Researcher: The target is an SH3 domain-containing protein from Gammaproteobacteria, possibly just one domain of it.

Its sequence: MKKQLIVIKRHISEYPNPIHFSAGDLLTVGEKYVGDEGWHNWYLCSFNGLSGWVPKQIIELISETTGIAKENYSALELNVETQEHVIGYKETNGWVWCKKLDTGEQGWIPVSNLKEI

The starting antibody Fv: VH: EVQLVQSGAEVKKPGASVKVSCKASGYTFTDTSIHWVRQAPGQGLEWIGGIFLSSGKTYYRRKFQGRVTMTADTSTSTVYMELSSLRSEDTAVYYCARTARGAFKPIFLLAYWGQGTLVTVSS VL: DVQVTQSPSSLSASVGDRVTITCRSSQSLLYSNVIYFLSWYLHKPGKAPQLLIYDVKFRASGVPDRFSGSGSGTDFTLTISSLQPEDFATYYCLQASLSSWTFGQGTKVEIK

Modelled complex:
């Protein structure tokens, strides 16, 4: 659900060309992540020349290497300065999908950089 | 600003151990991995290993397996690399380097580097 | 074991020259049938290495547009379209995966 948040620590993306796609897009699907324990249900994927890790739950596999996106997905991060106000929509793995109130720009911000109210 | 600040130069005898520190600041320490890379005189860059800070999981290049240990202290945001059974060919500048931080880990590139630590092994 | 070899090992060039450096492997670097985790670094004596290019073709923040990367399979290229005085350095490619990170041996770019 929507939350009103304030940025308490600046965030600037260090990986500005991440994977993004829409529901119905055809993805190339690679290996499951096997490193850190908390990432067991993430797959490396590519779409439109971009790559990134994608949760299994949003992939409908149609072959060993191909899947259909079940929903829109973006790993894009939102660059913000302290004291900016944003609306938070969902939290995943310590990140919040947010929208800037002033510009409408959307992207992920670390939960630790945000405070409710 | 992201900073990686390493401990100072070391002079060691063959057979000894060295422990180099890398103190991180300016970001959330557990969101990345830290890797160690060295350069011996007249040689290229050589990856030693890395530690994933969210889990503590380590990966070492096979040639260093059994001689290297990487650890982290989250309370001080510091990573350590210890290399044992030192030989003259271990004389090198040792760098710590941090992967790029991203919403959806891992990211396999070395975005920020420490200043380097000269380790000299001589008899 | 994946091995990567750079070519040439060294070269001499003048300011303004186009410089091309290659990185070749013994086997395809396509990780997981999805991506090439291949990056390029610049290293000057007495300084820390600096990331130039990641994921084959993307410039890191602050890297001038005279640097570009390309390639696929076993062959990858770093191109400097017009060499500047600050570009004299040693360049390294890096192939990475979760558990295995391998630098090329380096290419020294010297002033002619």
């Amino acid at each position: 659900m929507k939350k009103q948040l304030i940025v308490i620590k600046r965030h600037i993306s260090e990986y500005p060309n991440p994977i993004h796609f829409s529901a119905g897009d055809l993805l190339t699907v690679g290996e499951k992540y096997v490193g850190d324990e908390g990432w067991h249900n993430w797959y490396l994927c590519s779409f439109n020349g971009l790559s990134g890790w994608v949760p299994k739950q949003i992939i409908e596999l149609i072959s060993e290497t191909t899947g259909i996106a079940k929903e829109n997905y973006s790993a894009l991060e939102l660059n913000v300065e302290t004291q900016e106000h944003v609306i938070g929509y969902k939290e995943t793995n310590g990140w919040v999908w947010c929208k800037k109130l002033d510009t409408g720009e959307q992207g992920w911000i670390p939960v630790s950089n945000l405070k409710e109210i | 600003e992201v900073q990686l600040v390493q401990s100072g130069a070391e002079v060691k005898k063959p057979g000894a151990s060295v422990k180099v520190s890398c103190k991180a600041s300016g970001y959330t320490f557990t969101d990345t991995s830290i890797h160690w890379v060295r350069q011996a005189p007249g040689q290229g860059l050589e990856w030693i290993g890395g530690i994933f800070l969210s889990s503590g999981k380590t990966y070492y290049r096979r040639k260093f397996q059994g001689r290297v240990t990487m650890t982290a202290d989250t309370s001080t945001s510091t990573v350590y690399m210890e290399l044992s059974s030192l030989r003259s060919e271990d004389t090198a500048v040792y760098y710590c380097a941090r992967t790029a931080r991203g919403a959806f880990k891992p990211i396999f590139l070395l975005a920020y580097w420490g200043q380097g630590t000269l380790v000299t092994v001589s008899s | 074991d994946v091995q990567v070899t750079q070519s040439p090992s060294s070269l001499s060039a003048s300011v303004g020259d186009r410089v091309t450096i290659t990185c070749r492997s013994s086997q395809s670097l396509l990780y997981s049938n999805v991506i090439y985790f291949l990056s390029w670094y610049l290293h000057k004596p007495g300084k820390a290495p600096q990331l130039l290019i990641y994921d084959v073709k993307f410039r890191a923040s602050g890297v001038p547009d005279r640097f570009s990367g390309s390639g696929s399979g076993t062959d990858f290229t770093l191109t400097i379209s017009s060499l500047q005085p600050e570009d004299f350095a040693t360049y390294y490619c890096l192939q990475a995966s979760l558990s295995s990170w391998t630098f090329g041996q380096g290419t020294k770019v010297e002033i002619k």

Where is the site?

Modeller: It spans strands and loops, with aromatics such as Y15, W53 and W95 and acidic residues such as E14 and E31. Binder residues carry HC or LC, for heavy or light chain, and are numbered sequentially along each; unprefixed residues are the target's. Every structure and binding effect here is predicted, not measured.

Researcher: What does HC A to M at position 103 do, with LC Y to W at position 54?

Modeller: This mutant is a poorer predicted binder. HC M103 only repeats alanine's contacts with E77, W95 and W108. LC W54 keeps Y15 and reaches P16, but loses tyrosine's hydrogen bond to N17, one possible cost.

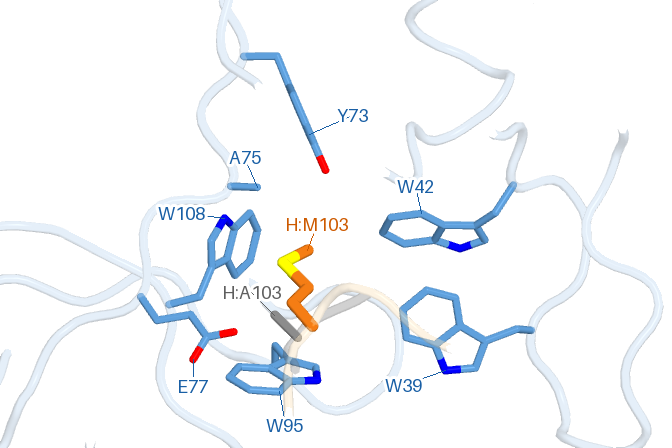
HC A to M at position 103 near E77, W95 and W108, with the old side chain gray, the new orange and the target blue. These views use one predicted model apiece and draw its polar contacts as dashes; a bond that most other predictions lack is treated as absent in the text.

Researcher: And HC Y to D at position 27, with HC P to G at position 106?

Modeller: Predicted binding is about the same, so the start remains the parent, our best design so far. HC D27 turns a faint contact with K9 into a salt bridge, while HC G106 gives up proline's packing against Y33 and W53 and its backbone hydrogen bond. The effects may cancel.

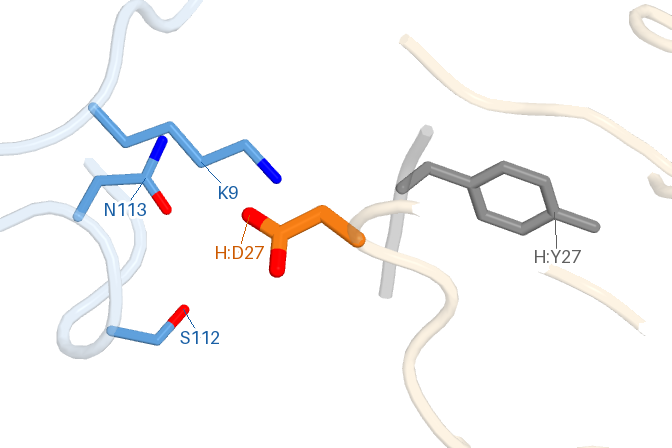
HC Y to D at position 27, with K9, S112 and N113.

Researcher: What about HC A to P at position 103?

Modeller: It is a better predicted binder and becomes the parent. Proline still lies against W95 and W108, now packs against E77, and trades the backbone hydrogen bond to E77 for one to N93. Its ring may suit the tryptophans and stiffen CDR-H3.

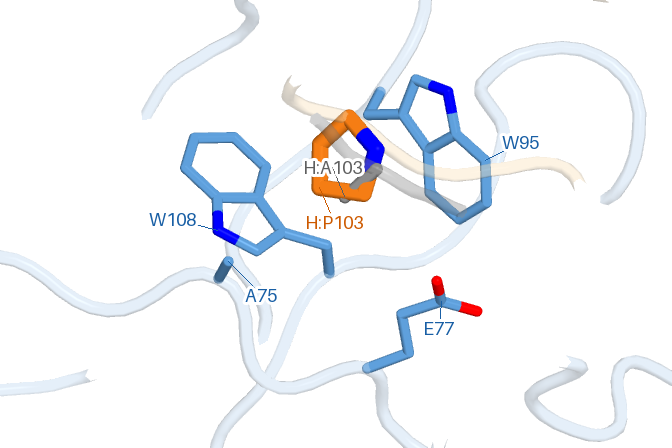
HC A to P at position 103, beside E77, W95 and W108.

Researcher: HC F to L at position 104?

Modeller: That swap gives a poorer predicted binder. Leucine retains W42, Y73 and A75 but loses W108, and the bond from HC P103 to N93 goes. This aromatic pocket probably favors the larger ring.

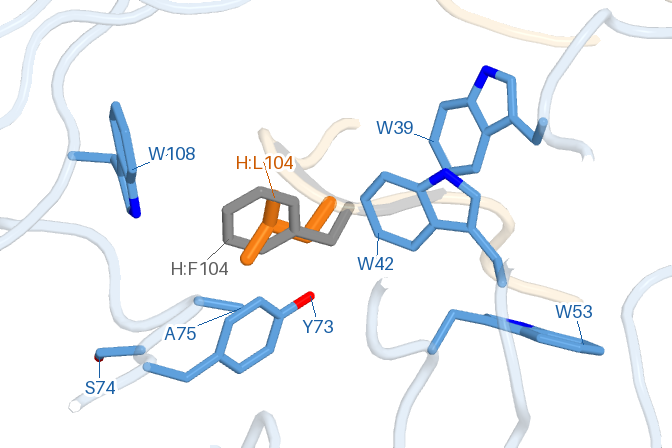
HC F to L at position 104, among W42, Y73, A75 and W108.

Researcher: Take HC L to Y at position 109, plus LC S to R at position 32, I to D at position 35 and L to F at position 98.

Modeller: The result is a far poorer predicted binder. HC Y109 keeps Y15 and bonds to E14's backbone, LC R32 leaves E31 for G30, E64 and T65, and LC F98 packs more fully around Y33. But LC D35 loses isoleucine's contact with S51 and only grazes L44. A charge beside that leucine may be costly, though no swap is isolated.

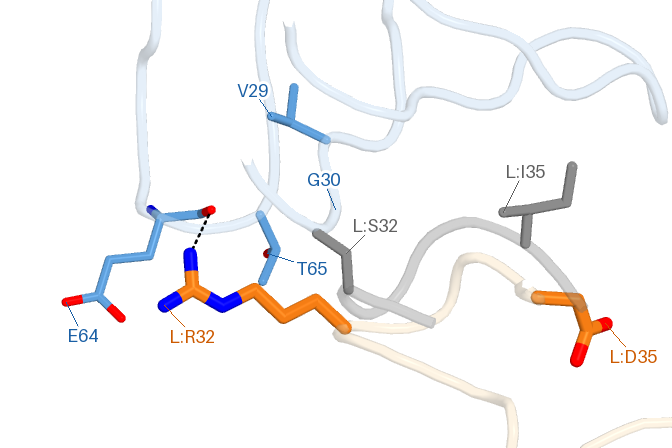
LC S to R at position 32 and I to D at position 35 near G30, E64 and T65, with the old binder overlaid on the new pose.

Researcher: How about HC L to R at position 109, with HC Y to N at position 112?

Modeller: Together they make a poorer predicted binder. HC R109 exchanges packing against Y15 for a hydrogen bond to E14's backbone, and HC N112 loses tyrosine's contact with E14. The new bond seems not to repay the lost packing.

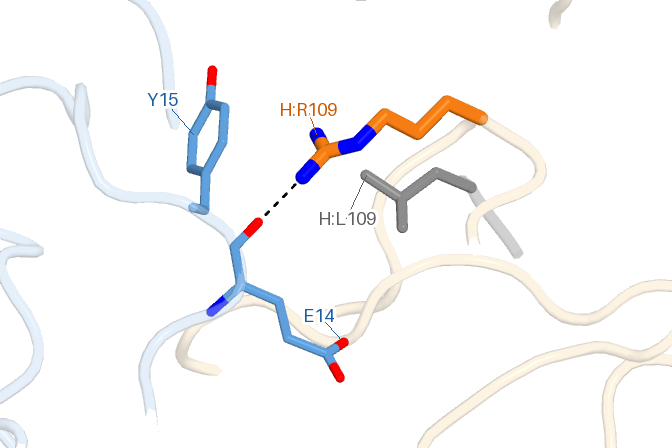
HC L to R at position 109, beside E14 and Y15.

Researcher: HC G to K at position 102?

Modeller: A far poorer predicted binder. Glycine only brushes E77 and W95, whereas lysine reaches Y15 and bonds to W95 through its backbone. HC P103 loses its bond to N93, but the contacts hardly explain so large a drop. Perhaps the loop needs glycine's backbone freedom.

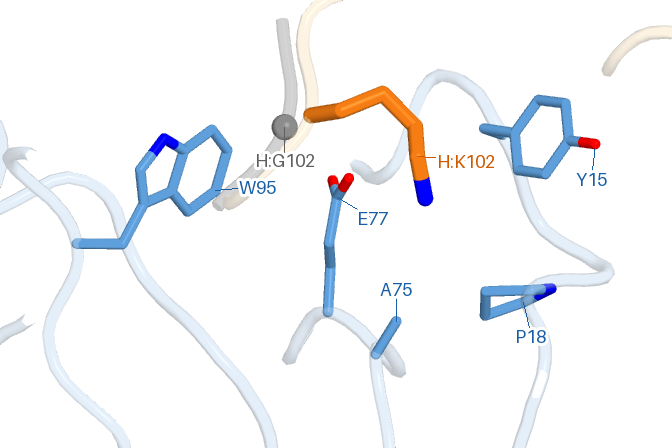
HC G to K at position 102, with Y15, E77 and W95.

Researcher: What of HC K to P at position 105 and I to T at position 107, with LC S to R at position 32 and F to L at position 37?

Modeller: This is a better predicted binder, and all four carry forward. Where lysine met only W39, HC P105 nestles among Y33, W39, W42 and W53. HC T107 keeps Y15, LC R32 replaces a hydrogen bond to E31's backbone with a salt bridge to E31, and LC L37 lets go of L44. Proline against aromatic rings is a plausible gain, but the credit belongs to the set.

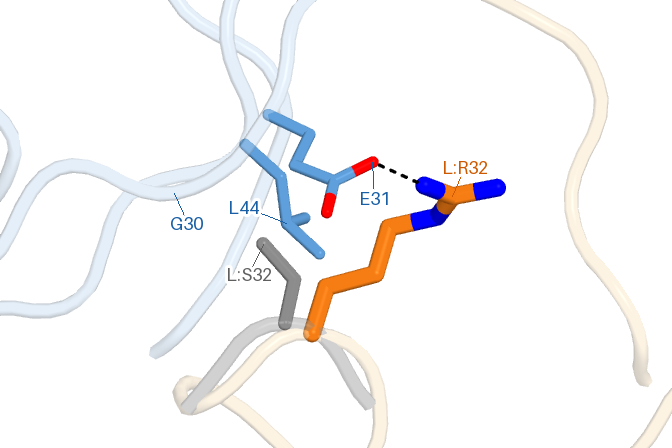
LC S to R at position 32, near G30, E31 and L44.

Researcher: And HC F to L at position 108, with LC I to L at position 35?

Modeller: The pair yields a better predicted binder, the new parent. LC L35 moves from S51 to L44 and C45, plausibly a better hydrophobic match. HC L108 skims L44, where phenylalanine had no lasting contact. E31 loses its salt bridge to LC R32 but gains a backbone hydrogen bond from LC L98.

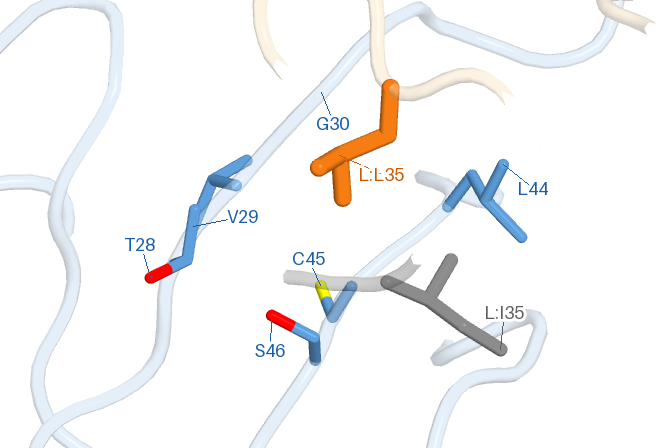
LC I to L at position 35 near L44 and C45, with the old binder overlaid on the new pose.

Researcher: HC P to Y at position 105?

Modeller: That mutant is a far poorer predicted binder. Tyrosine abandons proline's aromatic cluster for Y15, holding W53 only by a backbone hydrogen bond, and the pose shifts. It is probably too bulky for that space.

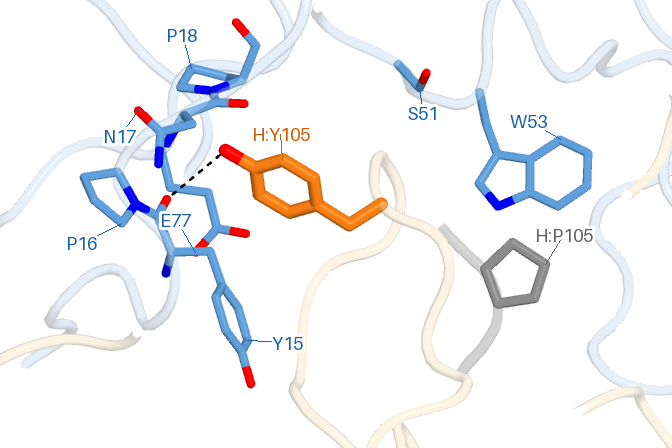
HC P to Y at position 105 near Y15 and W53, with the old binder overlaid on the new pose.

Researcher: What happens with HC F to I at position 104?

Modeller: It produces a far poorer predicted binder. In this parent, phenylalanine touches Y15, W53 and A75; isoleucine touches W42 and A75. As with leucine, a smaller aliphatic side chain apparently cannot replace the ring.

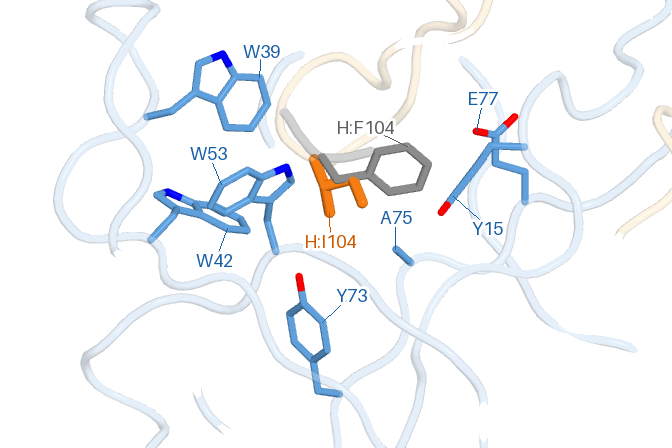
HC F to I at position 104, among Y15, W42, W53 and A75.

Researcher: HC R to N at position 98, together with LC L to N at position 98?

Modeller: Far poorer as a predicted binder. The HC swap removes the salt bridge to E14, and the LC swap removes leucine's contacts with E31, Y33 and W53. Neither asparagine holds the target steadily, and the pose moves. Either loss could matter.

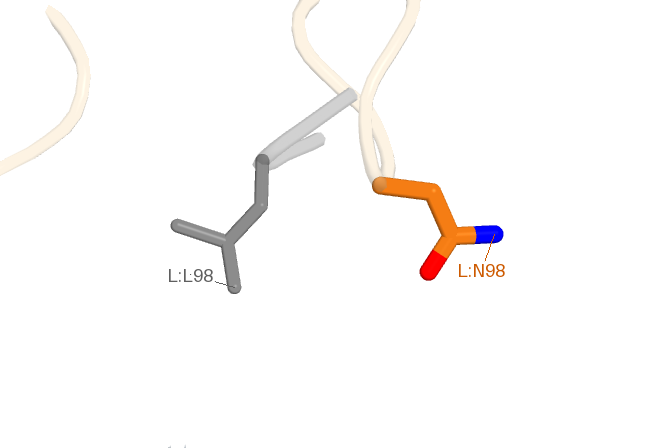
LC L to N at position 98, with the old binder overlaid on the new pose and no target residue close enough to draw.

Researcher: Consider HC S to N at position 55 and Y to L at position 112, plus LC L to I at position 35 and Y to D at position 54.

Modeller: They give a far poorer predicted binder. HC N55 loosens from G35 and HC L112 loses E14, although LC I35 keeps L44 and C45 and adds T28 and G30. LC D54 meets only P16, giving up Y15 and the hydrogen bonds to N17, and LC D55 also loses Y15. That patch may matter most, but the swaps cannot be separated.

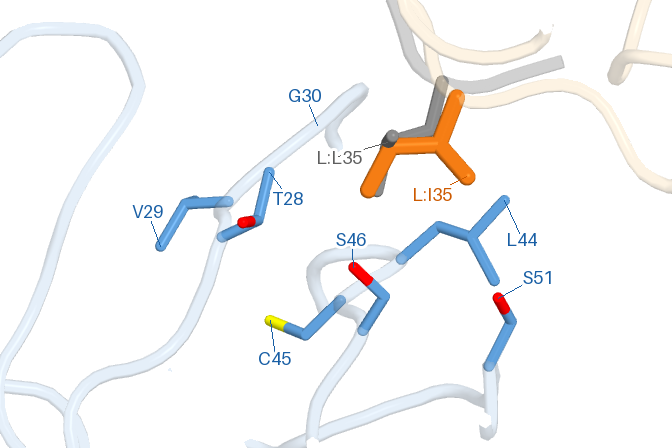
LC L to I at position 35, with T28, G30, L44 and C45.

Researcher: And HC F to L at position 52 and A to P at position 100, with LC L to I at position 35 and V to T at position 56?

Modeller: This one is a poorer predicted binder. HC L52 loses Y33, HC P100 keeps E14 but loses Y15, and LC I35 trades C45 for S51. LC position 56 has no stable contact either way. The pose also shifts, leaving the cause uncertain.

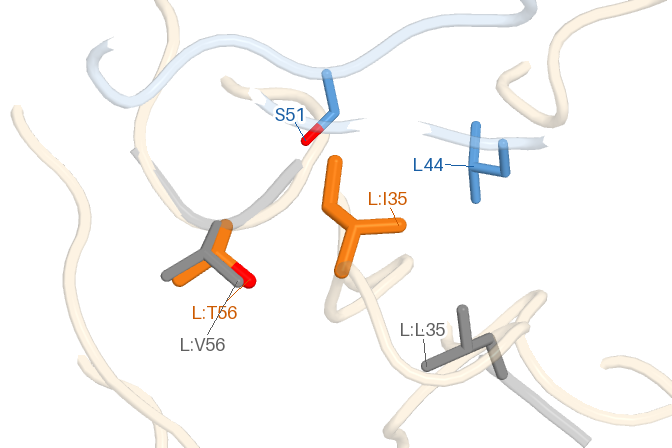
LC L to I at position 35 and V to T at position 56, with L44 and S51, the old binder overlaid on the new pose.

Researcher: Which design is best overall?

Modeller: The current parent, a far better predicted binder than the start, with a confidently modelled interface. It carries HC P103, P105, T107 and L108, and LC R32, L35 and L37.

Its sequence: VH: EVQLVQSGAEVKKPGASVKVSCKASGYTFTDTSIHWVRQAPGQGLEWIGGIFLSSGKTYYRRKFQGRVTMTADTSTSTVYMELSSLRSEDTAVYYCARTARGPFPPTLLLAYWGQGTLVTVSS VL: DVQVTQSPSSLSASVGDRVTITCRSSQSLLYRNVLYLLSWYLHKPGKAPQLLIYDVKFRASGVPDRFSGSGSGTDFTLTISSLQPEDFATYYCLQASLSSWTFGQGTKVEIK

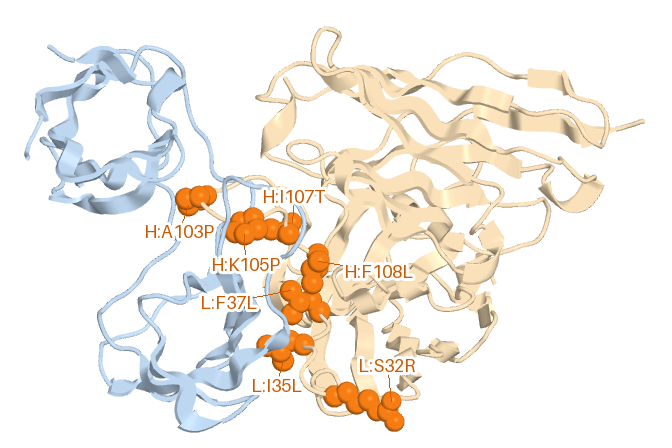
The final complex, target pale blue and binder pale orange, with side chains that differ from the start as orange spheres.

Researcher: What does this target want from a binder?

Modeller: The predictions favor a CDR-H3 fitted to the target's aromatics, with glycine at HC 102, prolines at HC 103 and 105, and phenylalanine at HC 104. They disfavor lysine at HC 102, leucine or isoleucine at HC 104, and tyrosine at HC 105.

Less certainly, since those swaps come in groups, they favor HC R98 and HC Y112 at E14, HC L109 against Y15, LC Y54 bonding to N17, and leucines at LC 35 and 98 against L44 and Y33 respectively. They argue against trading these contacts for short polar side chains, or giving up packing for an extra hydrogen bond.